Interviewer: The target is a Barstar family protein from a Leptospiraceae bacterium, with this sequence: MVKKDARPLYIIHGEKVHSLDDFYDEMARLTGSLTGKGPDSRNLNALLDVLRGGLAAHEYMEPITLIWSNFHLGSKFSGKADVLECIAEAENVTFRKENFECQGG

The starting minibinder is: NPYRIHVKAIQVEDENADVTVEVLSAVYDEDTNIVTVHARIFDDGVQIADDTFDLELDENNMGFLRLVDDDGTPYVLVTKLN

Modelled complex:
């Protein structure tokens, strides 16, 4: 039997991610953090802090699920591997890459 | 124009889990932007749900609902309106 789970769920729209800034734009949409466009605001330390619950996106170290939807419809770009490693370092984050069916045929 | 409603479920922690959904009904309410789904959900052929779920659609006409079973196994129910 299942019930609603109150734990945070974040969905990155992977088809919109063609650059490092696109990735951070999605994170900013989801969390309200990382809204500044320069390296002082958008860097791997800031990303890790946000994933762990810094700046009140969720409770600190609260278990969260992050799904990068339609990951293969985005682009290769410099820094993508670093972002994936950063996500993997966040112990509280369960991370999935999923292809959800789209009827945009 | 009739809408087409697609429904899927995943087991969050096991990408290889065989999770399937039998949709008994799905209705979209334009005033609330909510899809209401009556669905049976199966994990590896074992029924884990027979219930009604409300999913509010995002800007991509997709709805996501995080679910958990009695053992703490996490799922996500997904709908797409076309």
């Amino acid at each position: 039997m299942v019930k609603k789970d109150a734990r945070p769920l974040y969905i990155i729209h992977g088809e919109k991610v063609h650059s490092l800034d696109d990735f951070y734009d999605e994170m900013a949409r989801l969390t309200g953090s990382l809204t500044g466009k320069g390296p002082d605001s958008r860097n791997l330390n800031a990303l890790l802090d946000v994933l762990r619950g810094g700046l009140a996106a969720h409770e600190y170290m609260e278990p969260i699920t992050l799904i990068w939807s339609n990951f293969h419809l985005g682009s290769k770009f410099s820094g993508k591997a670093d972002v994936l490693e950063c996500i993997a370092e966040a112990e509280n984050v369960t991370f999935r890459k999923e292809n959800f069916e789209c009827q945009g045929g | 124009n009739p809408y087409r409603i697609h429904v899927k479920a995943i087991q969050v922690e096991d990408e290889n889990a065989d999770v399937t959904v039998e949709v008994l009904s799905a209705v979209y309410d334009e005033d609330t932007n909510i899809v209401t789904v009556h669905a049976r959900i199966f994990d590896d052929g074992v029924q884990i749900a027979d219930d009604t779920f409300d999913l509010e659609l995002d800007e991509n006409n997709m709805g996501f609902l995080r679910l958990v079973d009695d053992d703490g196994t996490p799922y996500v129910l997904v709908t797409k309106l076309n």

Designer: All the structures and outcomes here are model predictions, and none has been checked by experiment.

Interviewer: The first mutant combines F53M in strand 4 with the loop substitutions D58N and E59V. How does it fare?

Designer: It ranks worse than the start. Originally, the binder's Phe53 rests against target Val2, while its Asp58 hydrogen-bonds to target His13 and its Glu59 leans on that same ring. The mutant has no reliable predicted placement, so I can't say which substitution matters.

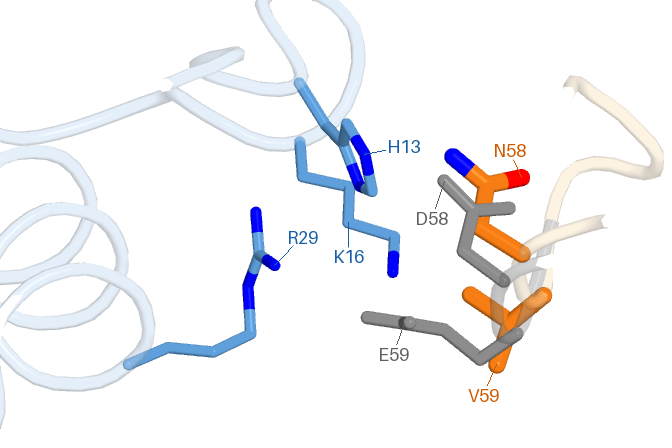
E59V and D58N near target His13, Lys16 and Arg29, with old side chains gray, new ones orange and target residues blue. The close-ups each come from a single predicted structure, whose polar contacts are dashed; some don't hold up in repeat predictions, and the text doesn't count them.

Interviewer: What about V12D in a loop, L67Y in strand 5 and Y75W in strand 6?

Designer: That mutant ranks far worse, and its position on the target is uncertain. In the start, binder Val12 sits against target Thr65 and Thr94, and binder Leu67 against target Val2, which Tyr75 only grazes. Burying a charge or crowding Val2 with larger rings could each be costly.

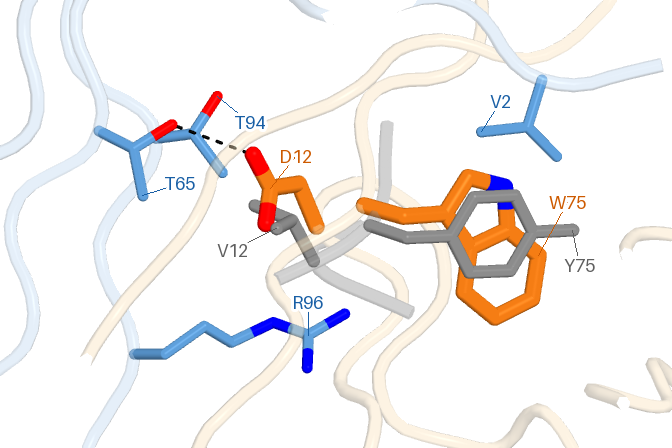
V12D and Y75W with target Val2, Thr65, Thr94 and Arg96.

Interviewer: Next come N60S in a loop, and V68I and D69N in strand 5.

Designer: Together they rank better, and this becomes the working design. Ser60 keeps the hydrogen bonds to target His13 and Glu15, and Ile68 keeps the backbone pairing with target Lys3. Where Asp69 hardly reached the target, Asn69 hydrogen-bonds to the backbone of its Met1 and touches its Val2. Binder Asp70 gains a bond to Met1 too. A better-held target N-terminus may explain the gain, though no substitution is isolated.

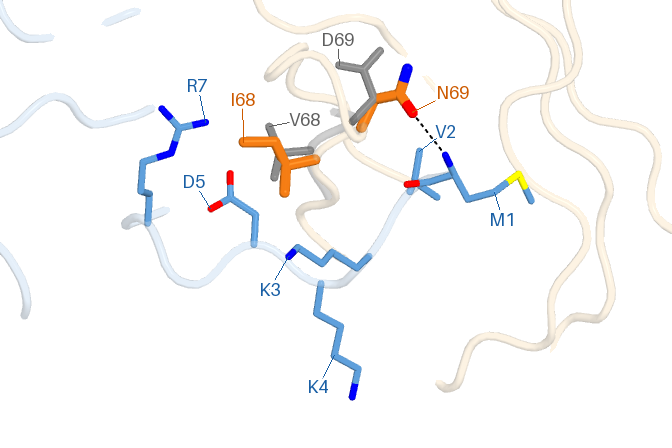
V68I and D69N beside target Met1 through Asp5 and Arg7.

Interviewer: And D58E alone, in the loop?

Designer: Far worse than the working design, with no dependable model of the complex. Binder Asp58 both touches and hydrogen-bonds to target His13. Glutamate keeps the charge but adds a carbon, so I infer that reach matters here.

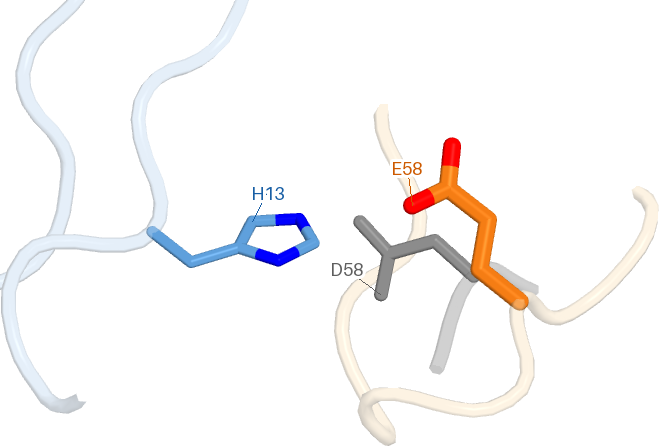
D58E laid onto the earlier design's pose, beside target His13.

Interviewer: How about H6M in strand 1, with I48F and D50P in strand 4?

Designer: The ranking gets worse. Binder residue 6 moves from target Cys102 to Phe100. Phe48 still touches target Val2 but lacks Ile48's backbone hydrogen bond to it, and Pro50 loses a faint contact with Met1. Binder Asn69 also lets go of Met1 and Val2. Proline, having no backbone NH, may disturb the strand, but the phenylalanine could also be responsible.

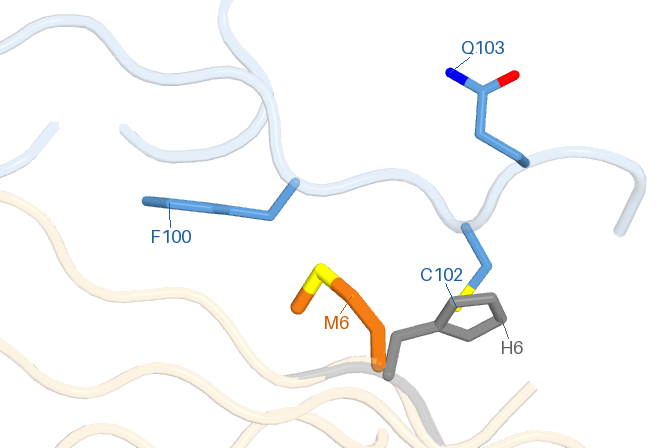
H6M near target Phe100, Cys102 and Gln103.

Interviewer: What does V76I do in strand 6?

Designer: It ranks far worse. Binder Val76 nestles against target Leu9 and Ile67, and with isoleucine the model can't settle on a placement. One extra carbon having that effect suggests this hydrophobic spot is already full.

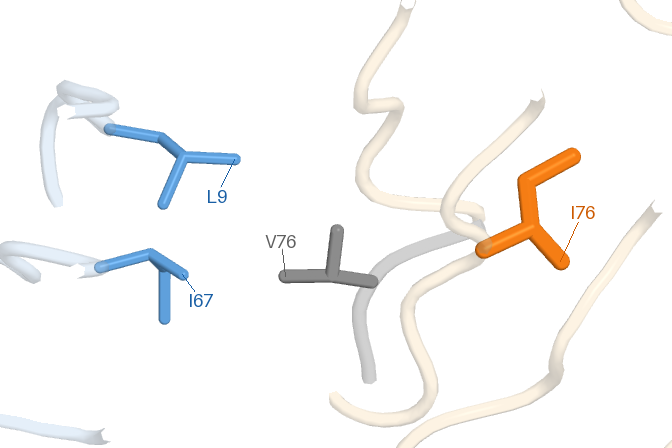
V76I against target Leu9 and Ile67.

Interviewer: And the loop substitution E13R?

Designer: The result is far worse. Binder Glu13 only brushes target Arg96, Arg13 only brushes Thr94, and binder Asn82 loses its contact with target Cys102. Such small changes explain little. Possibly a positive charge is unwelcome near the target's arginines.

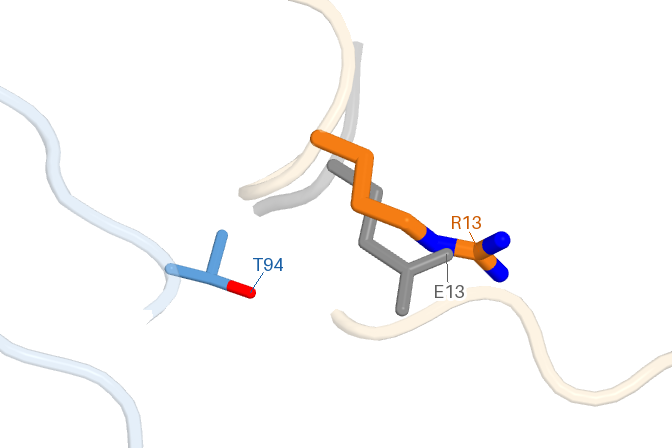
E13R near target Thr94.

Interviewer: Suppose V12A, D50S and L67Y come together?

Designer: They rank far worse. Ala12 keeps the backbone bond to target Arg96 but is too short to touch Thr65 and Thr94. Ser50 makes no lasting contact, and Tyr67 spreads from target Val2 to Lys3. Meanwhile binder Ile48 and Asn69 lose their hydrogen bonds to the target's first two residues. Both mutants with L67Y fare badly, but both also replace Val12, so the cause stays open.

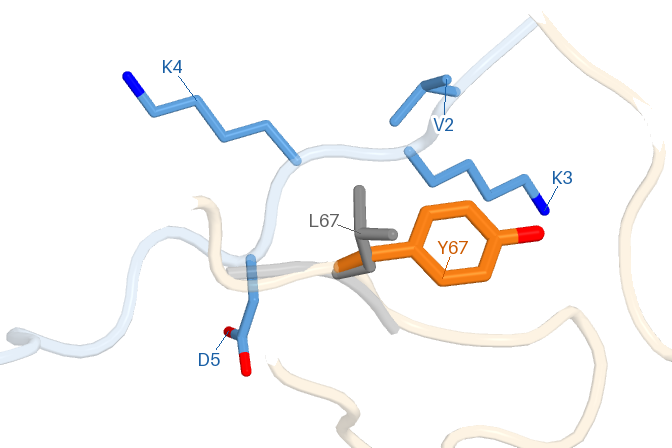
L67Y beside target Val2, Lys3, Lys4 and Asp5.

Interviewer: Where does M62R, in strand 5, land?

Designer: It ranks worse. Binder Met62 lies against target Phe100. Arginine gives that up for hydrogen bonds to target His13 and Ser69 and a salt bridge with Glu15, and binder Asn82 again leaves Cys102. Polar partners must shed water to meet, so the new bonds may not repay the lost hydrophobic contact.

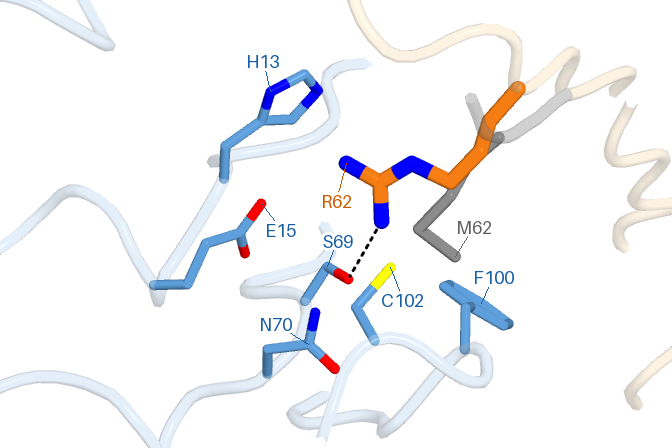
M62R among target His13, Glu15, Ser69 and Phe100.

Interviewer: What happens with H6M, D58L and, at the binder's C-terminus, N82M?

Designer: The ranking is essentially unchanged, and the working design stays. Met6 again shifts to target Phe100, and Met82 keeps the contact with Cys102. Leu58 trades the His13 hydrogen bond for nonpolar contact with target Ile11 and His13, while binder Ser60 loses its bond to Glu15. Gains and losses may cancel. In this company, at least, position 58 needs no charge.

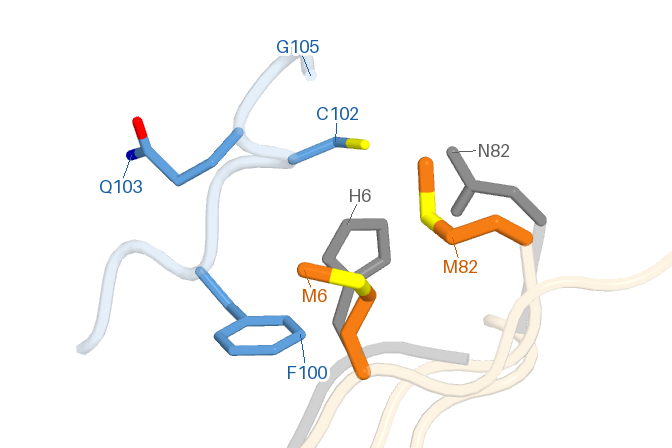
H6M and N82M near target Phe100, Cys102 and Gln103.

Interviewer: Now take I48V, L67A and Y75E, in strands 4, 5 and 6.

Designer: This mutant ranks far worse, and no trustworthy complex emerges. In the working design, all three binder residues touch target Val2. Shrinking two and charging the third probably dismantles its hydrophobic cradle, and might also loosen the binder's own fold.

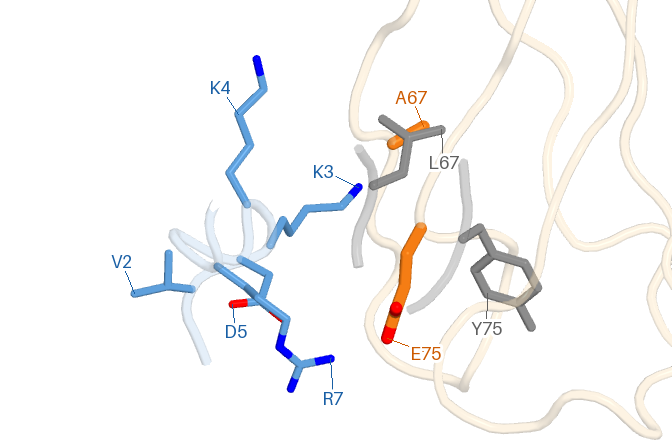
L67A and Y75E near target Val2 through Asp5 and Arg7.

Interviewer: And R66H by itself, in strand 5?

Designer: It ranks better and is carried forward as the working design. Binder Arg66 formed a salt bridge with target Asp5 but sat close to the like-charged Arg7. Histidine keeps the backbone pairing with Asp5, the contact with Leu9 and the hydrogen bond to Thr65. It also settles against Thr65 and bonds to Arg7's backbone. Relief from repulsion and a snugger fit plausibly outweigh the lost salt bridge and a few contacts lost elsewhere.

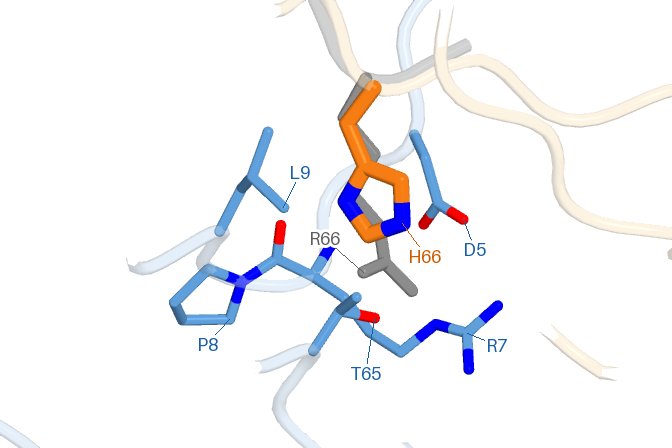
R66H with target Asp5, Arg7, Pro8, Leu9 and Thr65.

Interviewer: What about I68Y, further along that strand?

Designer: That one ranks far worse. Tyr68 keeps Ile68's backbone bond to target Lys3 and its contacts with Lys3 and Asp5, and adds Lys4, while binder Asn69 slips off Val2. The contacts hardly account for so large a drop. Valine and isoleucine both serve here, so a compact, beta-branched side chain may suit the strand pairing.

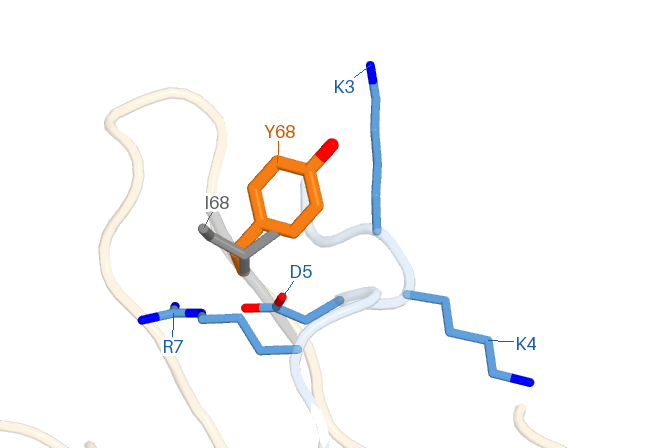
I68Y beside target Lys3, Lys4, Asp5 and Arg7.

Interviewer: How do K8R in strand 1, E15P in a loop and H66R do together?

Designer: They rank worse. Binder Arg8 keeps lysine's contacts with target Glu98 and Phe100 and adds a bond to Asn99's backbone. Pro15 largely loses the contact that binder Glu15 made with target Arg96. Arg66 regains the Asp5 salt bridge and bonds to target Pro8's backbone, but again sits by Arg7. That fits the earlier preference for histidine, though the other substitutions may contribute.

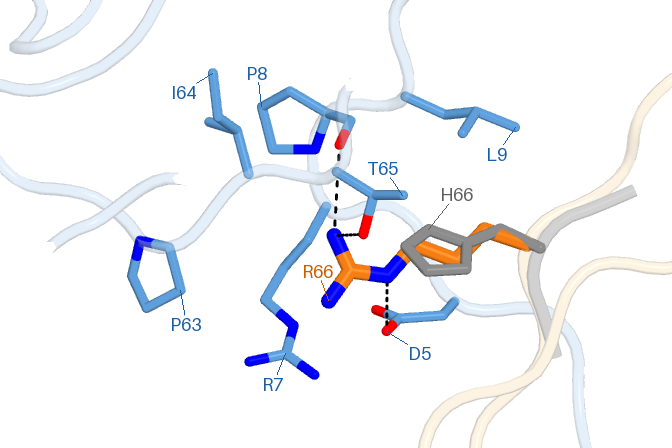
H66R with target Asp5, Arg7, Pro8, Leu9 and Thr65.

Interviewer: And L65W, also in strand 5?

Designer: It comes out far worse. Binder Leu65 only skims target Leu9, and tryptophan finds no steady partner. Elsewhere, binder Phe53 leaves target Val2, His66 loses its close fit against Thr65, and Ser60 switches its bond from Glu15 to Lys16. I suspect the bulky ring distorts the binder itself.

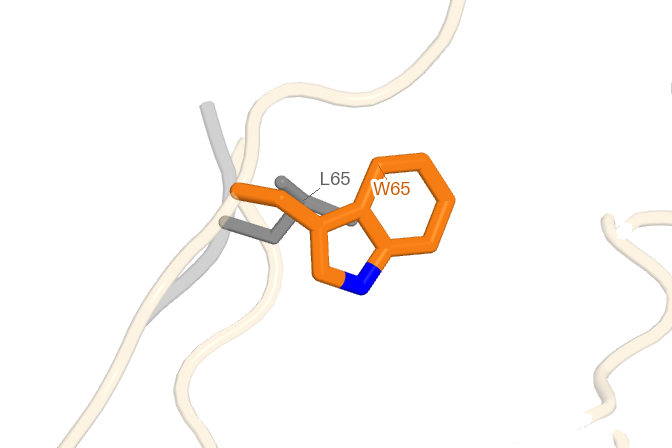
L65W, with no target residue close enough to be drawn.

Interviewer: What does its neighbor's substitution, F64M, give?

Designer: A worse ranking. Binder Phe64 lies on target Ile11, and methionine touches both Ile11 and Leu9. Binder His6 gains contact with Cys102, and Ser60 again swaps Glu15 for Lys16. A rigid, flat ring may fill this patch better than a flexible chain, even one that reaches further.

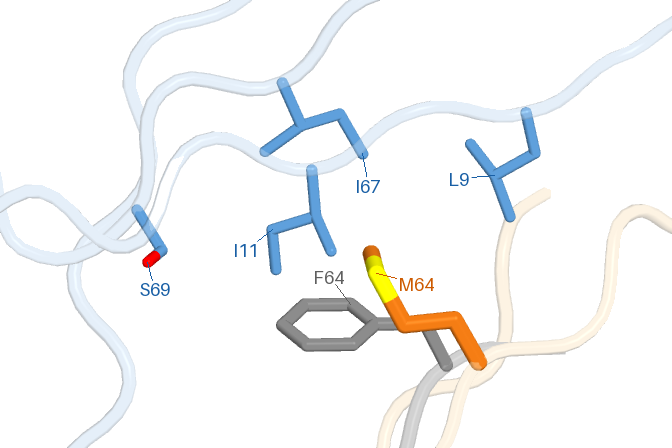
F64M near target Leu9, Ile11, Ile67 and Ser69.

Interviewer: Which design is best overall?

Designer: The one carrying N60S, R66H, V68I and D69N. It ranks far better than the start, and its interface is predicted with confidence. Its sequence is: NPYRIHVKAIQVEDENADVTVEVLSAVYDEDTNIVTVHARIFDDGVQIADDTFDLELDESNMGFLHLINDDGTPYVLVTKLN

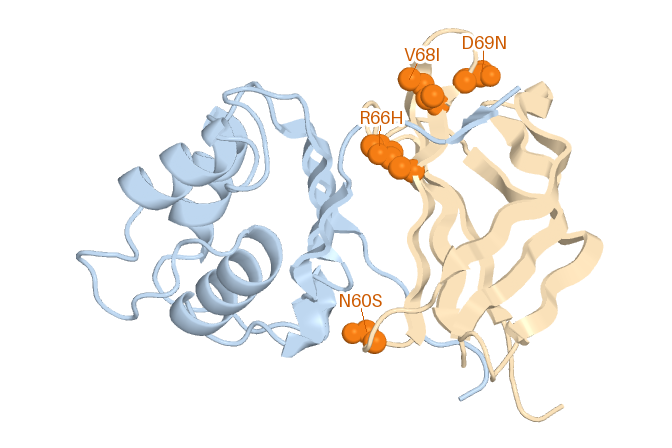
The whole final complex, with the target pale blue, the binder pale orange and side chains that differ from the start as orange spheres.

Interviewer: So what does this target want from a binder?

Designer: The predictions favor backbone pairing with its N-terminal stretch: binder His66, Ile68 and Asp70 pair with target Asp5, Lys3 and Met1, supported by Asn69. Position 66 does better with histidine than with arginine beside target Arg7, and 68 with a compact branched residue.

They also favor closely fitted hydrophobic side chains. Binder Ile48, Phe53 and Leu67 surround target Val2, Phe64 covers Ile11, Val76 meets Ile67, Met62 and Val78 meet Phe100, and Val12 meets Thr94. Around these, binder Asp58 and Ser60 hydrogen-bond to target His13 and Glu15, while binder Lys8, Glu13 and Glu59 form salt bridges with target Glu98, Arg7 and Lys16.

On these predictions, avoid extra bulk at binder positions 65, 68 and 76, glutamate at 58, arginine at 13 or 62, methionine at 64, and stripping the cluster around target Val2. Added contacts alone are a poor guide, since several mutants gain them and still rank worse.